# Nanobody substitutions against a DUF4258 domain-containing protein

The nanobody covered a surface of mixed chemistry on its target, a DUF4258 domain-containing protein from Campylobacterota. A positively charged helix lay beside strands with exposed hydrophobic side chains and a loop carrying an aspartate. All structures and outcomes here were computed, so every statement about binding is a prediction rather than a measurement.

Target sequence: MKISRHGSKRIKERVGLPKRAHLRHIQSVLKLGNKVTETTKDGFKMIHNGFLYIFANLENNEPILVTTYEEPNKNYIKLANFKN

Starting nanobody: QVQLVETGGGLVQAGGSLRLSCAASGRTIDDYTMAWFRQAPGTEREFVALIYPDVPTRYADSVKGRFVISRDNDKNMAYLQMNSLKSEDTAIYYCGAANDPRSLGGRRPEDYQYWGQGTQVTVSS

Structure prediction before any mutation:
């Protein structure tokens, strides 16, 4: 599996893992994460431990991580409801 | 925070070529997905091509093999090389940028947070 420079940078910055752990972590996300229903020929999304992972499919259908960030749907909904 | 300006549009004969440029300012584009969309009168904005920060490019089927998207992060530029132009390529071409795309694929206008003002491409037969 290939690791993108940008995807690896976002894992370090946002998930907080050292570079030596990034490949194993991405493989764990692919194996154990929950796939979001919006899947296309271009790629897919995974949710794992409160983070959203966006993958693109290479020409050989191998996935490559594009970016990751803290899952905004549930956290955003909780924050919006908190004001009342 | 990112301003985009498209240049390179113009009038060209069918079968000809043009190269569009998208100059970014405000922030570097190293970590941005860059894309080109186009819009002809009476139509919706249509996906043309995208380039992720460091993964493969994607193209609309209608331009595949004729158009090439590229980027130069050192110059903070994205480009669209358009070859074998047809009259149906006539449109206003827009450059878009997204920092960490939130939807999959990047093929929808809603995936992009920043847009240029567009540059007109007219292909005469």
């Amino acid at each position: 599996m290939k690791i993108s420079r940008h995807g690896s940078k976002r894992i370090k910055e946002r998930v907080g893992l050292p570079k030596r752990a990034h490949l194993r972590h991405i493989q764990s996300v692919l194996k154990l994460g929950n796939k979001v229903t919006e899947t296309t020929k271009d790629g897919f999304k995974m949710i794992h431990n409160g983070f959203l992972y966006i993958f693109a499919n290479l020409e050989n259908n191998e996935p490559i991580l594009v970016t990751t960030y803290e899952e905004p749907n549930k956290n955003y909904i909780k924050l919006a409801n908190f004001k009342n | 925070q990112v301003q985009l300006v498209e240049t390179g549009g113009g009038l060209v004969q069918a079968g000809g070529s043009l190269r569009l440029s998208c100059a970014a300012s405000g922030r570097t584009i190293d970590d941005y997905t860059m894309a080109w969309f186009r819009q002809a009168p009476g139509t919706e904005r249509e996906f043309v091509a995208l380039i992720y920060p460091d993964v493969p490019t994607r193209y609309a089927d209608s331009v595949k093999g004729r158009f090439v998207i590229s980027r130069d992060n050192d110059k903070n530029m994205a480009y669209l090389q358009m070859n074998s132009l047809k009259s149906e390529d006539t449109a206003i071409y827009y450059c878009g940028a997204a920092n960490d795309p939130r939807s999959l694929g990047g093929r929808r206008p809603e995936d992009y947070q920043y847009w240029g003002q567009g540059t007109q491409v007219t292909v005469s037969s």

Residues are numbered sequentially along each chain, without an antibody numbering scheme. Initially, the binder's Asp31 (CDR1) and Asp100 (CDR3) formed salt bridges with the basic helix. Its Tyr52 (CDR2) and Leu104 (CDR3) rested on the strands, while its Arg58 and Arg107 paired with target Asp42.

A script chose the substitutions and applied each pair to the baseline, the best design up to that point. Substituted residues always belong to the binder.

## 1. Asp54Glu and Pro101Ser

With these substitutions, predicted recognition of the target improved. In CDR2, Glu54 kept the aspartate's hydrogen bonding to the backbone of target Arg5 and His6, near the start of a helix, where acidic groups are often welcome. In CDR3, Pro101 had only grazed the target, whereas Ser101 hydrogen-bonded through its backbone to target Lys45.

The binder also shifted: its Asp31 traded target Lys9 for Arg14 and reached target Tyr69, while its Asp100 let go of target His6. Either substitution could have driven the gain, and both entered the baseline.

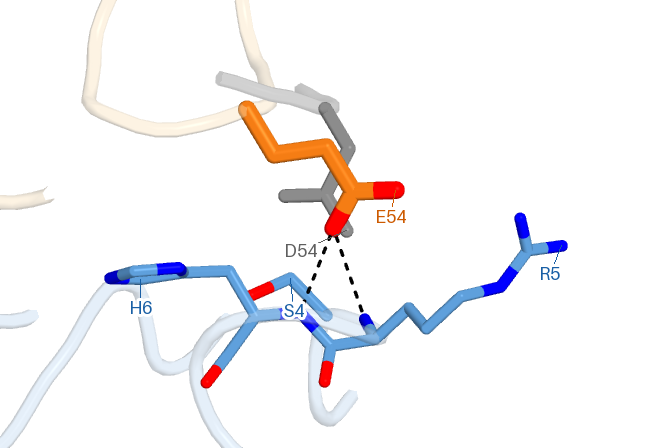
Asp54Glu beside target Ser4, Arg5 and His6, with the old side chain gray, the new one orange and target residues blue. Dashes in these pictures mark polar contacts in a single prediction; the description keeps to bonds found in a majority of the models.

## 2. Tyr52Trp and Ser103Trp

These changes decreased the binder's predicted affinity. Trp52 still lay against target Val66 but exchanged target Ala56 for Asp42, a poorer partner for a hydrophobic ring. Trp103, like the serine, only brushed target Lys45. The binder's Leu104 lost its packing on that lysine, and its Arg107 came near the like-charged target Lys41. The baseline stood.

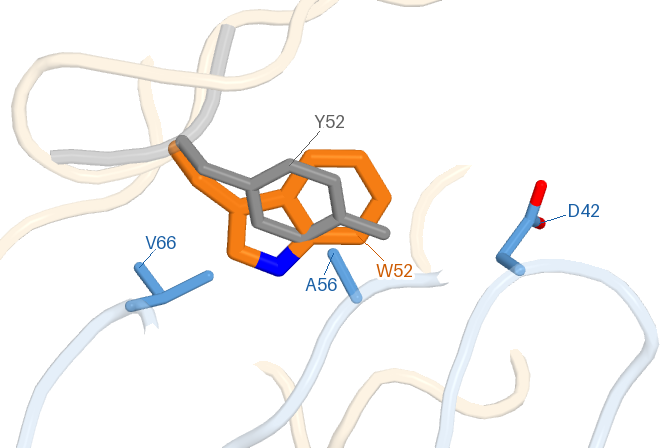
Tyr52Trp with target Asp42, Ala56 and Val66.

## 3. Asp31Gly and Leu104Arg

This pair appeared to impair modelled binding severely, and no reliable pose emerged. Asp31 had formed salt bridges with target Arg10 and Arg14 and hydrogen bonds with target His6 and Thr67, all requiring a side chain. Leu104 had lain across target Gly43, Phe44 and Lys45, where arginine would bring like charges together. Either change could explain the result.

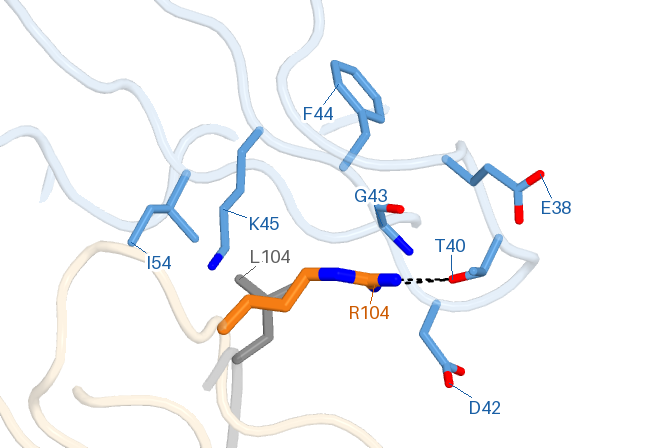
Leu104Arg with target residues including Gly43, Phe44 and Lys45.

## 4. Tyr52Trp and Arg58Phe

This binder was predicted to grip less firmly than the baseline. Here Trp52 kept target Ala56 and Val66 and added Ile54. Phe58 still touched target Asp42, but lacked the arginine's salt bridge to it and hydrogen bonds to the backbone of target Asp42 and Asn57. The binder's Asp31 also lost target Tyr69. The extra packing apparently did not offset these losses.

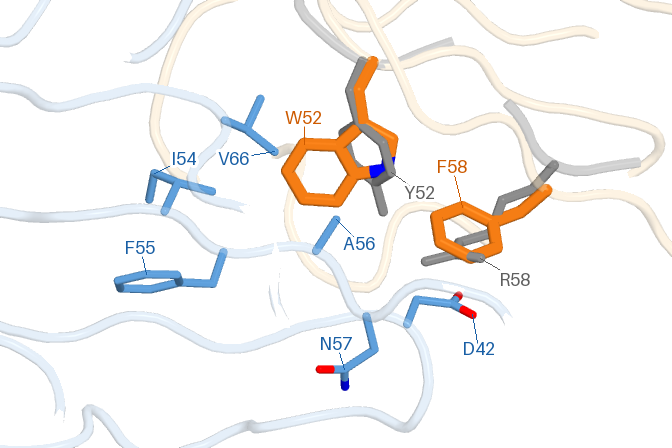
Tyr52Trp and Arg58Phe with target residues including Asp42, Ile54, Ala56, Asn57 and Val66.

## 5. Pro53Asn and Pro56Met

Predicted recognition deteriorated sharply with these substitutions, and the binder could not be placed with confidence. Pro53 had nestled against target His6 and Val66, and Pro56 against target Ala56 and Leu58. Prolines restrict the backbone, so replacing both may have loosened CDR2 as well as disturbing its packing.

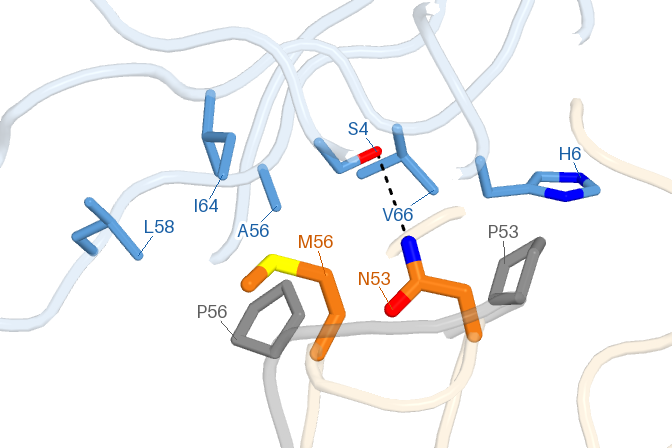
Pro56Met and Pro53Asn with target residues including His6, Ala56, Leu58 and Val66.

## 6. Asp30Ile and Ser101Ala

These changes lowered predicted affinity and left the pose uncertain. Isoleucine could not reproduce the salt bridge from Asp30, in CDR1, to target Arg10. Alanine could in principle have kept the backbone hydrogen bond from Ser101 to target Lys45, making the lost charge the simpler, though unproven, explanation.

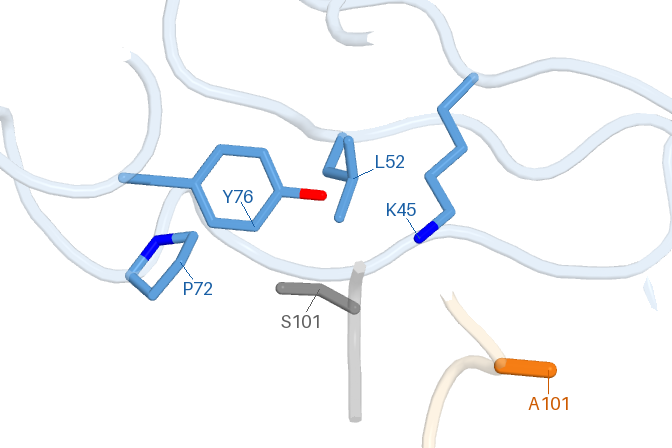
Ser101Ala, laid onto the baseline pose, with target Lys45, Leu52, Pro72 and Tyr76.

## 7. Asp31Tyr and Glu54Arg

This pair appeared to weaken modelled binding greatly, with no dependable pose. Tyr31 removed the charge that had paired with target Arg10 and Arg14. Arg54 put a positive group where glutamate had bonded to the backbone of target Arg5 and His6. Both changes probably made the binder a poorer match for the basic helix.

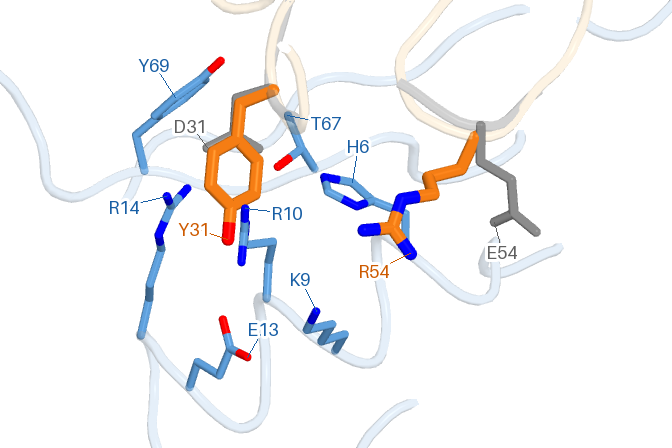
Asp31Tyr and Glu54Arg, laid onto the baseline pose, with target residues including His6, Arg10 and Arg14.

## 8. Arg58Lys and Leu104His

The resulting binder was predicted to hold the target about as firmly as the baseline. Lys58 kept the hydrogen bond to the backbone of target Asn57 but lost target Asp42. His104 left the leucine's site and only skimmed target Glu38, Thr40 and Asp42. The binder's Asp100 gained a backbone hydrogen bond to target Lys45, though the contacts did not fully explain why the losses cost so little. Neither substitution was kept.

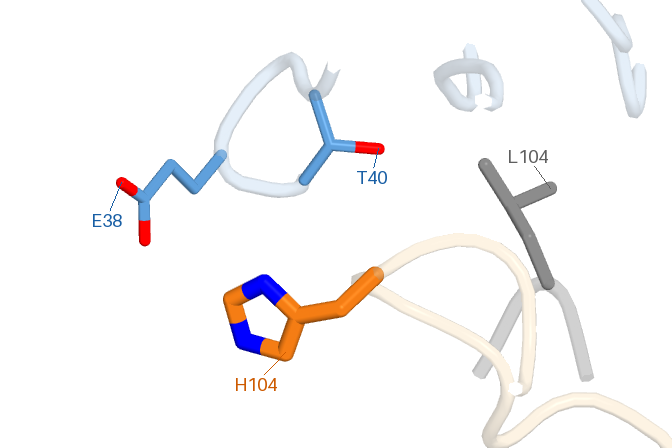
Leu104His, with the old binder laid onto the new pose, near target Glu38 and Thr40.

## 9. Pro53Gly and Glu54Arg

With these substitutions, predicted recognition fell steeply and no trustworthy pose remained. Gly53 removed the ring that had rested on target His6 and Val66, and probably made the loop more flexible. Arg54 again set a positive charge beside target Arg5. Both designs containing it fared very poorly, although each carried a second change.

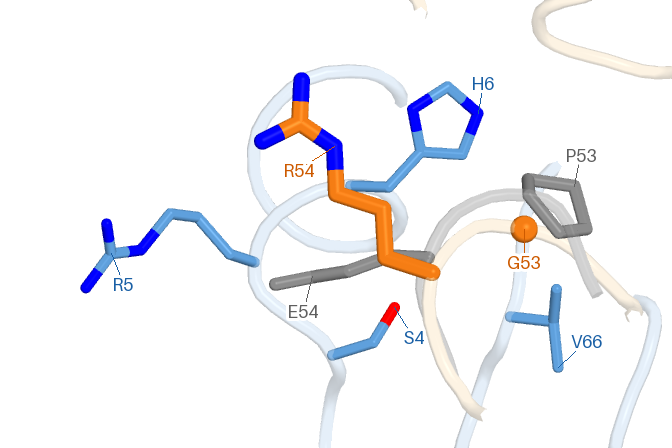
Glu54Arg and Pro53Gly with target Ser4, Arg5, His6 and Val66.

## 10. Val55Pro and Gly106Tyr

These changes greatly reduced predicted affinity, leaving the pose unresolved. Val55 had only grazed target Ser4, Ile64 and Val66, and Gly106 had made no consistent contact, so lost contacts explained little. Adding a proline to CDR2 or removing a glycine from CDR3 may have distorted a loop.

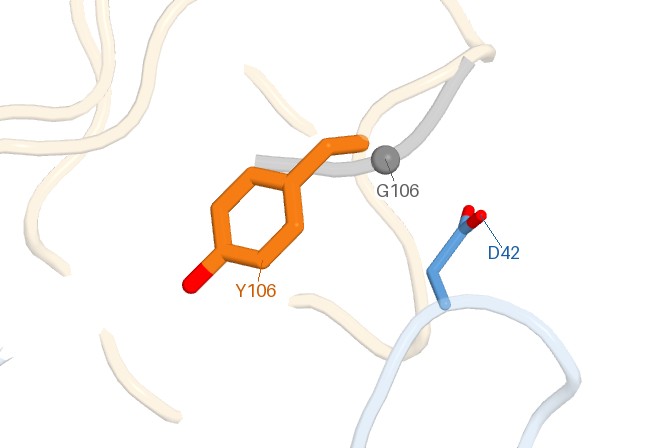
Gly106Tyr, laid onto the baseline pose, near target Asp42.

## 11. Glu54Ser and Val55His

This pair appeared to impair modelled binding, and the placement was uncertain. Serine lacked the reach and charge of Glu54, which had engaged target Arg5 and His6. His55 introduced a larger, polar ring near the hydrophobic target Ile64 and Val66. Either could have unsettled CDR2.

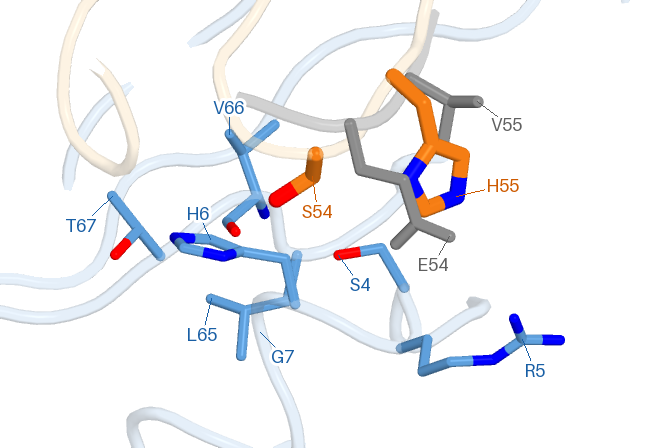
Glu54Ser and Val55His, laid onto the baseline pose, with target residues including Arg5, His6 and Val66.

## 12. Asp30Ser and Ser101Arg

This binder was predicted to grip far less firmly than the baseline and had no convincing pose. Ser30 gave up the charge that paired with target Arg10. Arg101 put a long, positive side chain where serine had bonded through its backbone to target Lys45, so crowding or repulsion may have added to the loss.

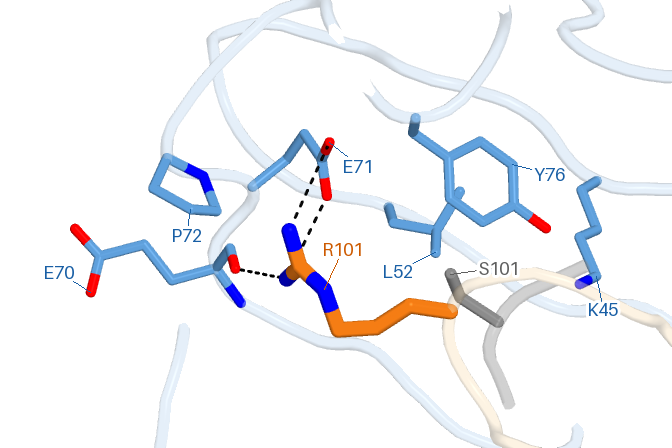
Ser101Arg with target residues including Lys45, Leu52, Pro72 and Tyr76.

## 13. Ser101Pro and Arg107Tyr

Predicted recognition worsened with these substitutions, and the pose was in doubt. Restoring Pro101 removed a backbone NH at the position that had hydrogen-bonded to target Lys45. Tyr107 could not form the arginine's salt bridge with target Asp42. Because the tyrosine came along, this was not a clean test of the reversion.

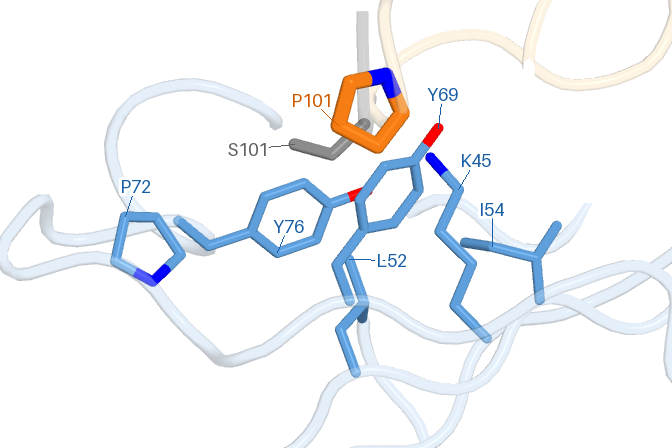
Ser101Pro with target residues including Lys45, Ile54 and Tyr69.

## 14. Asp31Leu and Arg102Lys

These changes cut predicted affinity sharply, and no pose was well supported. Leu31 placed a nonpolar group where aspartate had paired with target Arg10 and Arg14. Lys102 preserved the charge of Arg102, whose hydrogen bond to target Lys45 had come from its backbone. The aspartate therefore seemed the more costly loss.

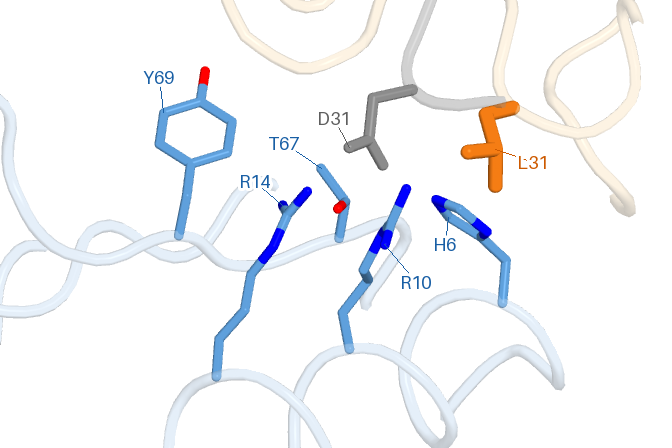
Asp31Leu with target His6, Arg10, Arg14, Thr67 and Tyr69.

## 15. Glu54Thr and Arg102Gln

This pair appeared to weaken modelled binding. Thr54 still touched target His6 but lost the glutamate's hydrogen bonds to the target backbone. Gln102 lost the bond to target Lys45 and only brushed target Tyr69. The binder shifted: its Asp100 regained target His6, Arg10 and Arg14, while its Asp31 lost target Arg14 and Tyr69. This partial return to the starting arrangement apparently did not compensate.

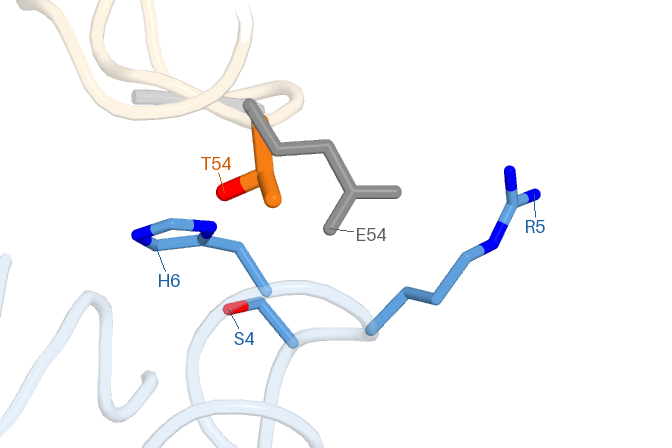
Glu54Thr with target Ser4, Arg5 and His6.

## 16. Arg102Asn and Leu104Val

The resulting binder was predicted to hold less firmly than the baseline. Asn102 stayed near target Lys45 but lost the backbone hydrogen bond. Val104 kept the leucine's packing and added target Ile54, and the binder's Arg107 settled against target Asp42. The lost bond may have mattered, but the contacts gave no clear explanation.

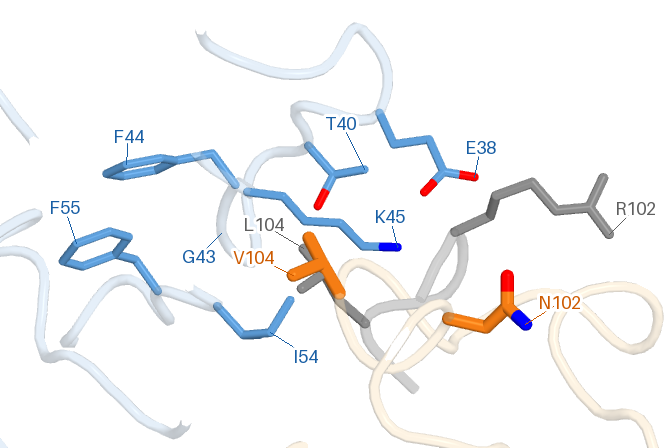
Leu104Val and Arg102Asn with target residues including Gly43, Phe44, Lys45 and Ile54.

## 17. Pro53Lys and Ser101Thr

With these substitutions, predicted recognition declined and the binder's position was uncertain. Lys53 replaced a compact ring on target His6 and Val66 with a flexible, positive side chain near the basic helix. Thr101 added a branch where serine had bonded to target Lys45. The lysine was the more drastic change, but neither was tested alone.

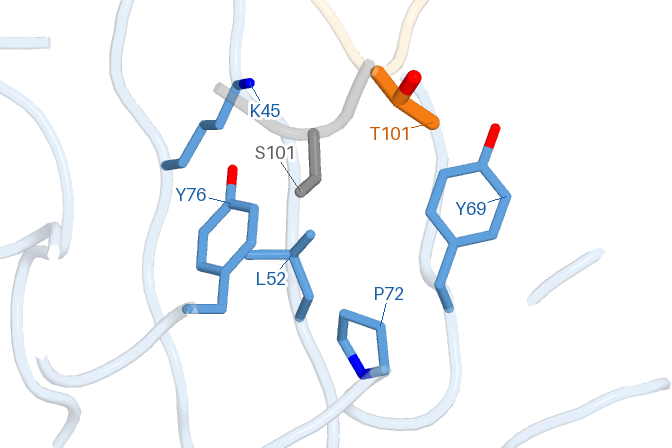
Ser101Thr with target residues including Lys45, Tyr69 and Pro72.

## 18. Asp100Tyr and Arg102Tyr

These changes greatly increased predicted affinity. In the baseline, Asp100 had only grazed target Lys45. Tyr100 hydrogen-bonded to it through the backbone and laid its ring against target Ile54, Thr67 and Tyr69. Tyr102 gave up the arginine's bond to target Lys45 but reached target Ala80, in a helix.

The binder's Asp31 and Pro53 gained packing on target Thr67, while its Asp31 and Ser101 lost backbone hydrogen bonds to target Tyr69 and Lys45, respectively. Aromatic rings probably suited this largely nonpolar surface better than charges, though the two contributions could not be separated. Both were kept.

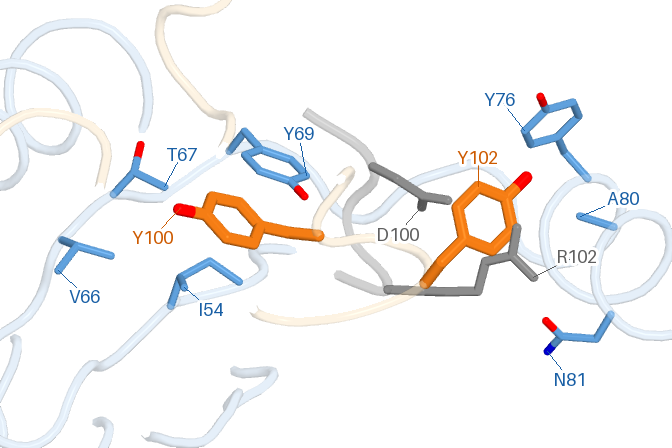
Asp100Tyr and Arg102Tyr with target residues including Ile54, Thr67, Tyr69 and Ala80.

## The resulting nanobody

Design 18 was the best overall, carrying Asp54Glu, Pro101Ser, Asp100Tyr and Arg102Tyr. It was predicted to bind far better than the starting nanobody, with moderate confidence in the modelled interface.

Final sequence: QVQLVETGGGLVQAGGSLRLSCAASGRTIDDYTMAWFRQAPGTEREFVALIYPEVPTRYADSVKGRFVISRDNDKNMAYLQMNSLKSEDTAIYYCGAANYSYSLGGRRPEDYQYWGQGTQVTVSS

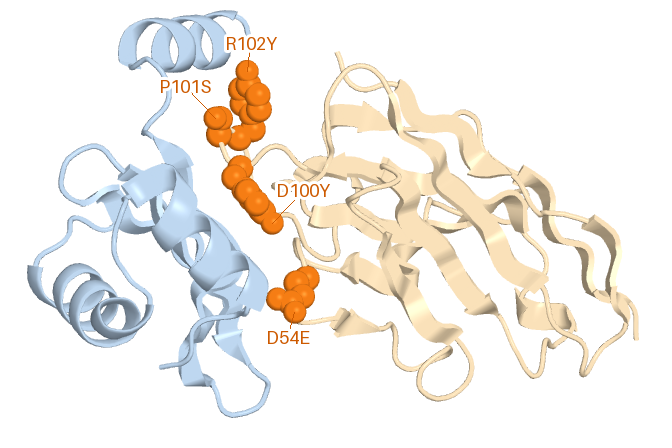
The final complex, with the target pale blue, the binder pale orange and side chains that differ from the start as orange spheres.

## What the target wants from a binder

The predictions favored acidic residues along the basic helix: binder Asp30 against target Arg10, Asp31 against target Arg10 and Arg14, and Glu54 at the backbone of target Arg5 and His6. Across the strands and the neighboring target Ala80, they favored aromatic and nonpolar side chains: binder Tyr52, Pro53, Pro56, Tyr100, Tyr102 and Leu104. Binder Arg58 complemented target Asp42, although Lys58 with His104 was tolerated.

Because substitutions came in pairs, the cautions for individual positions remain inferences. The predictions argued against removing the CDR1 aspartates, placing positive charge at binder positions 53 or 54, enlarging Tyr52 to tryptophan, or changing the proline and glycine pattern that probably shaped the loops.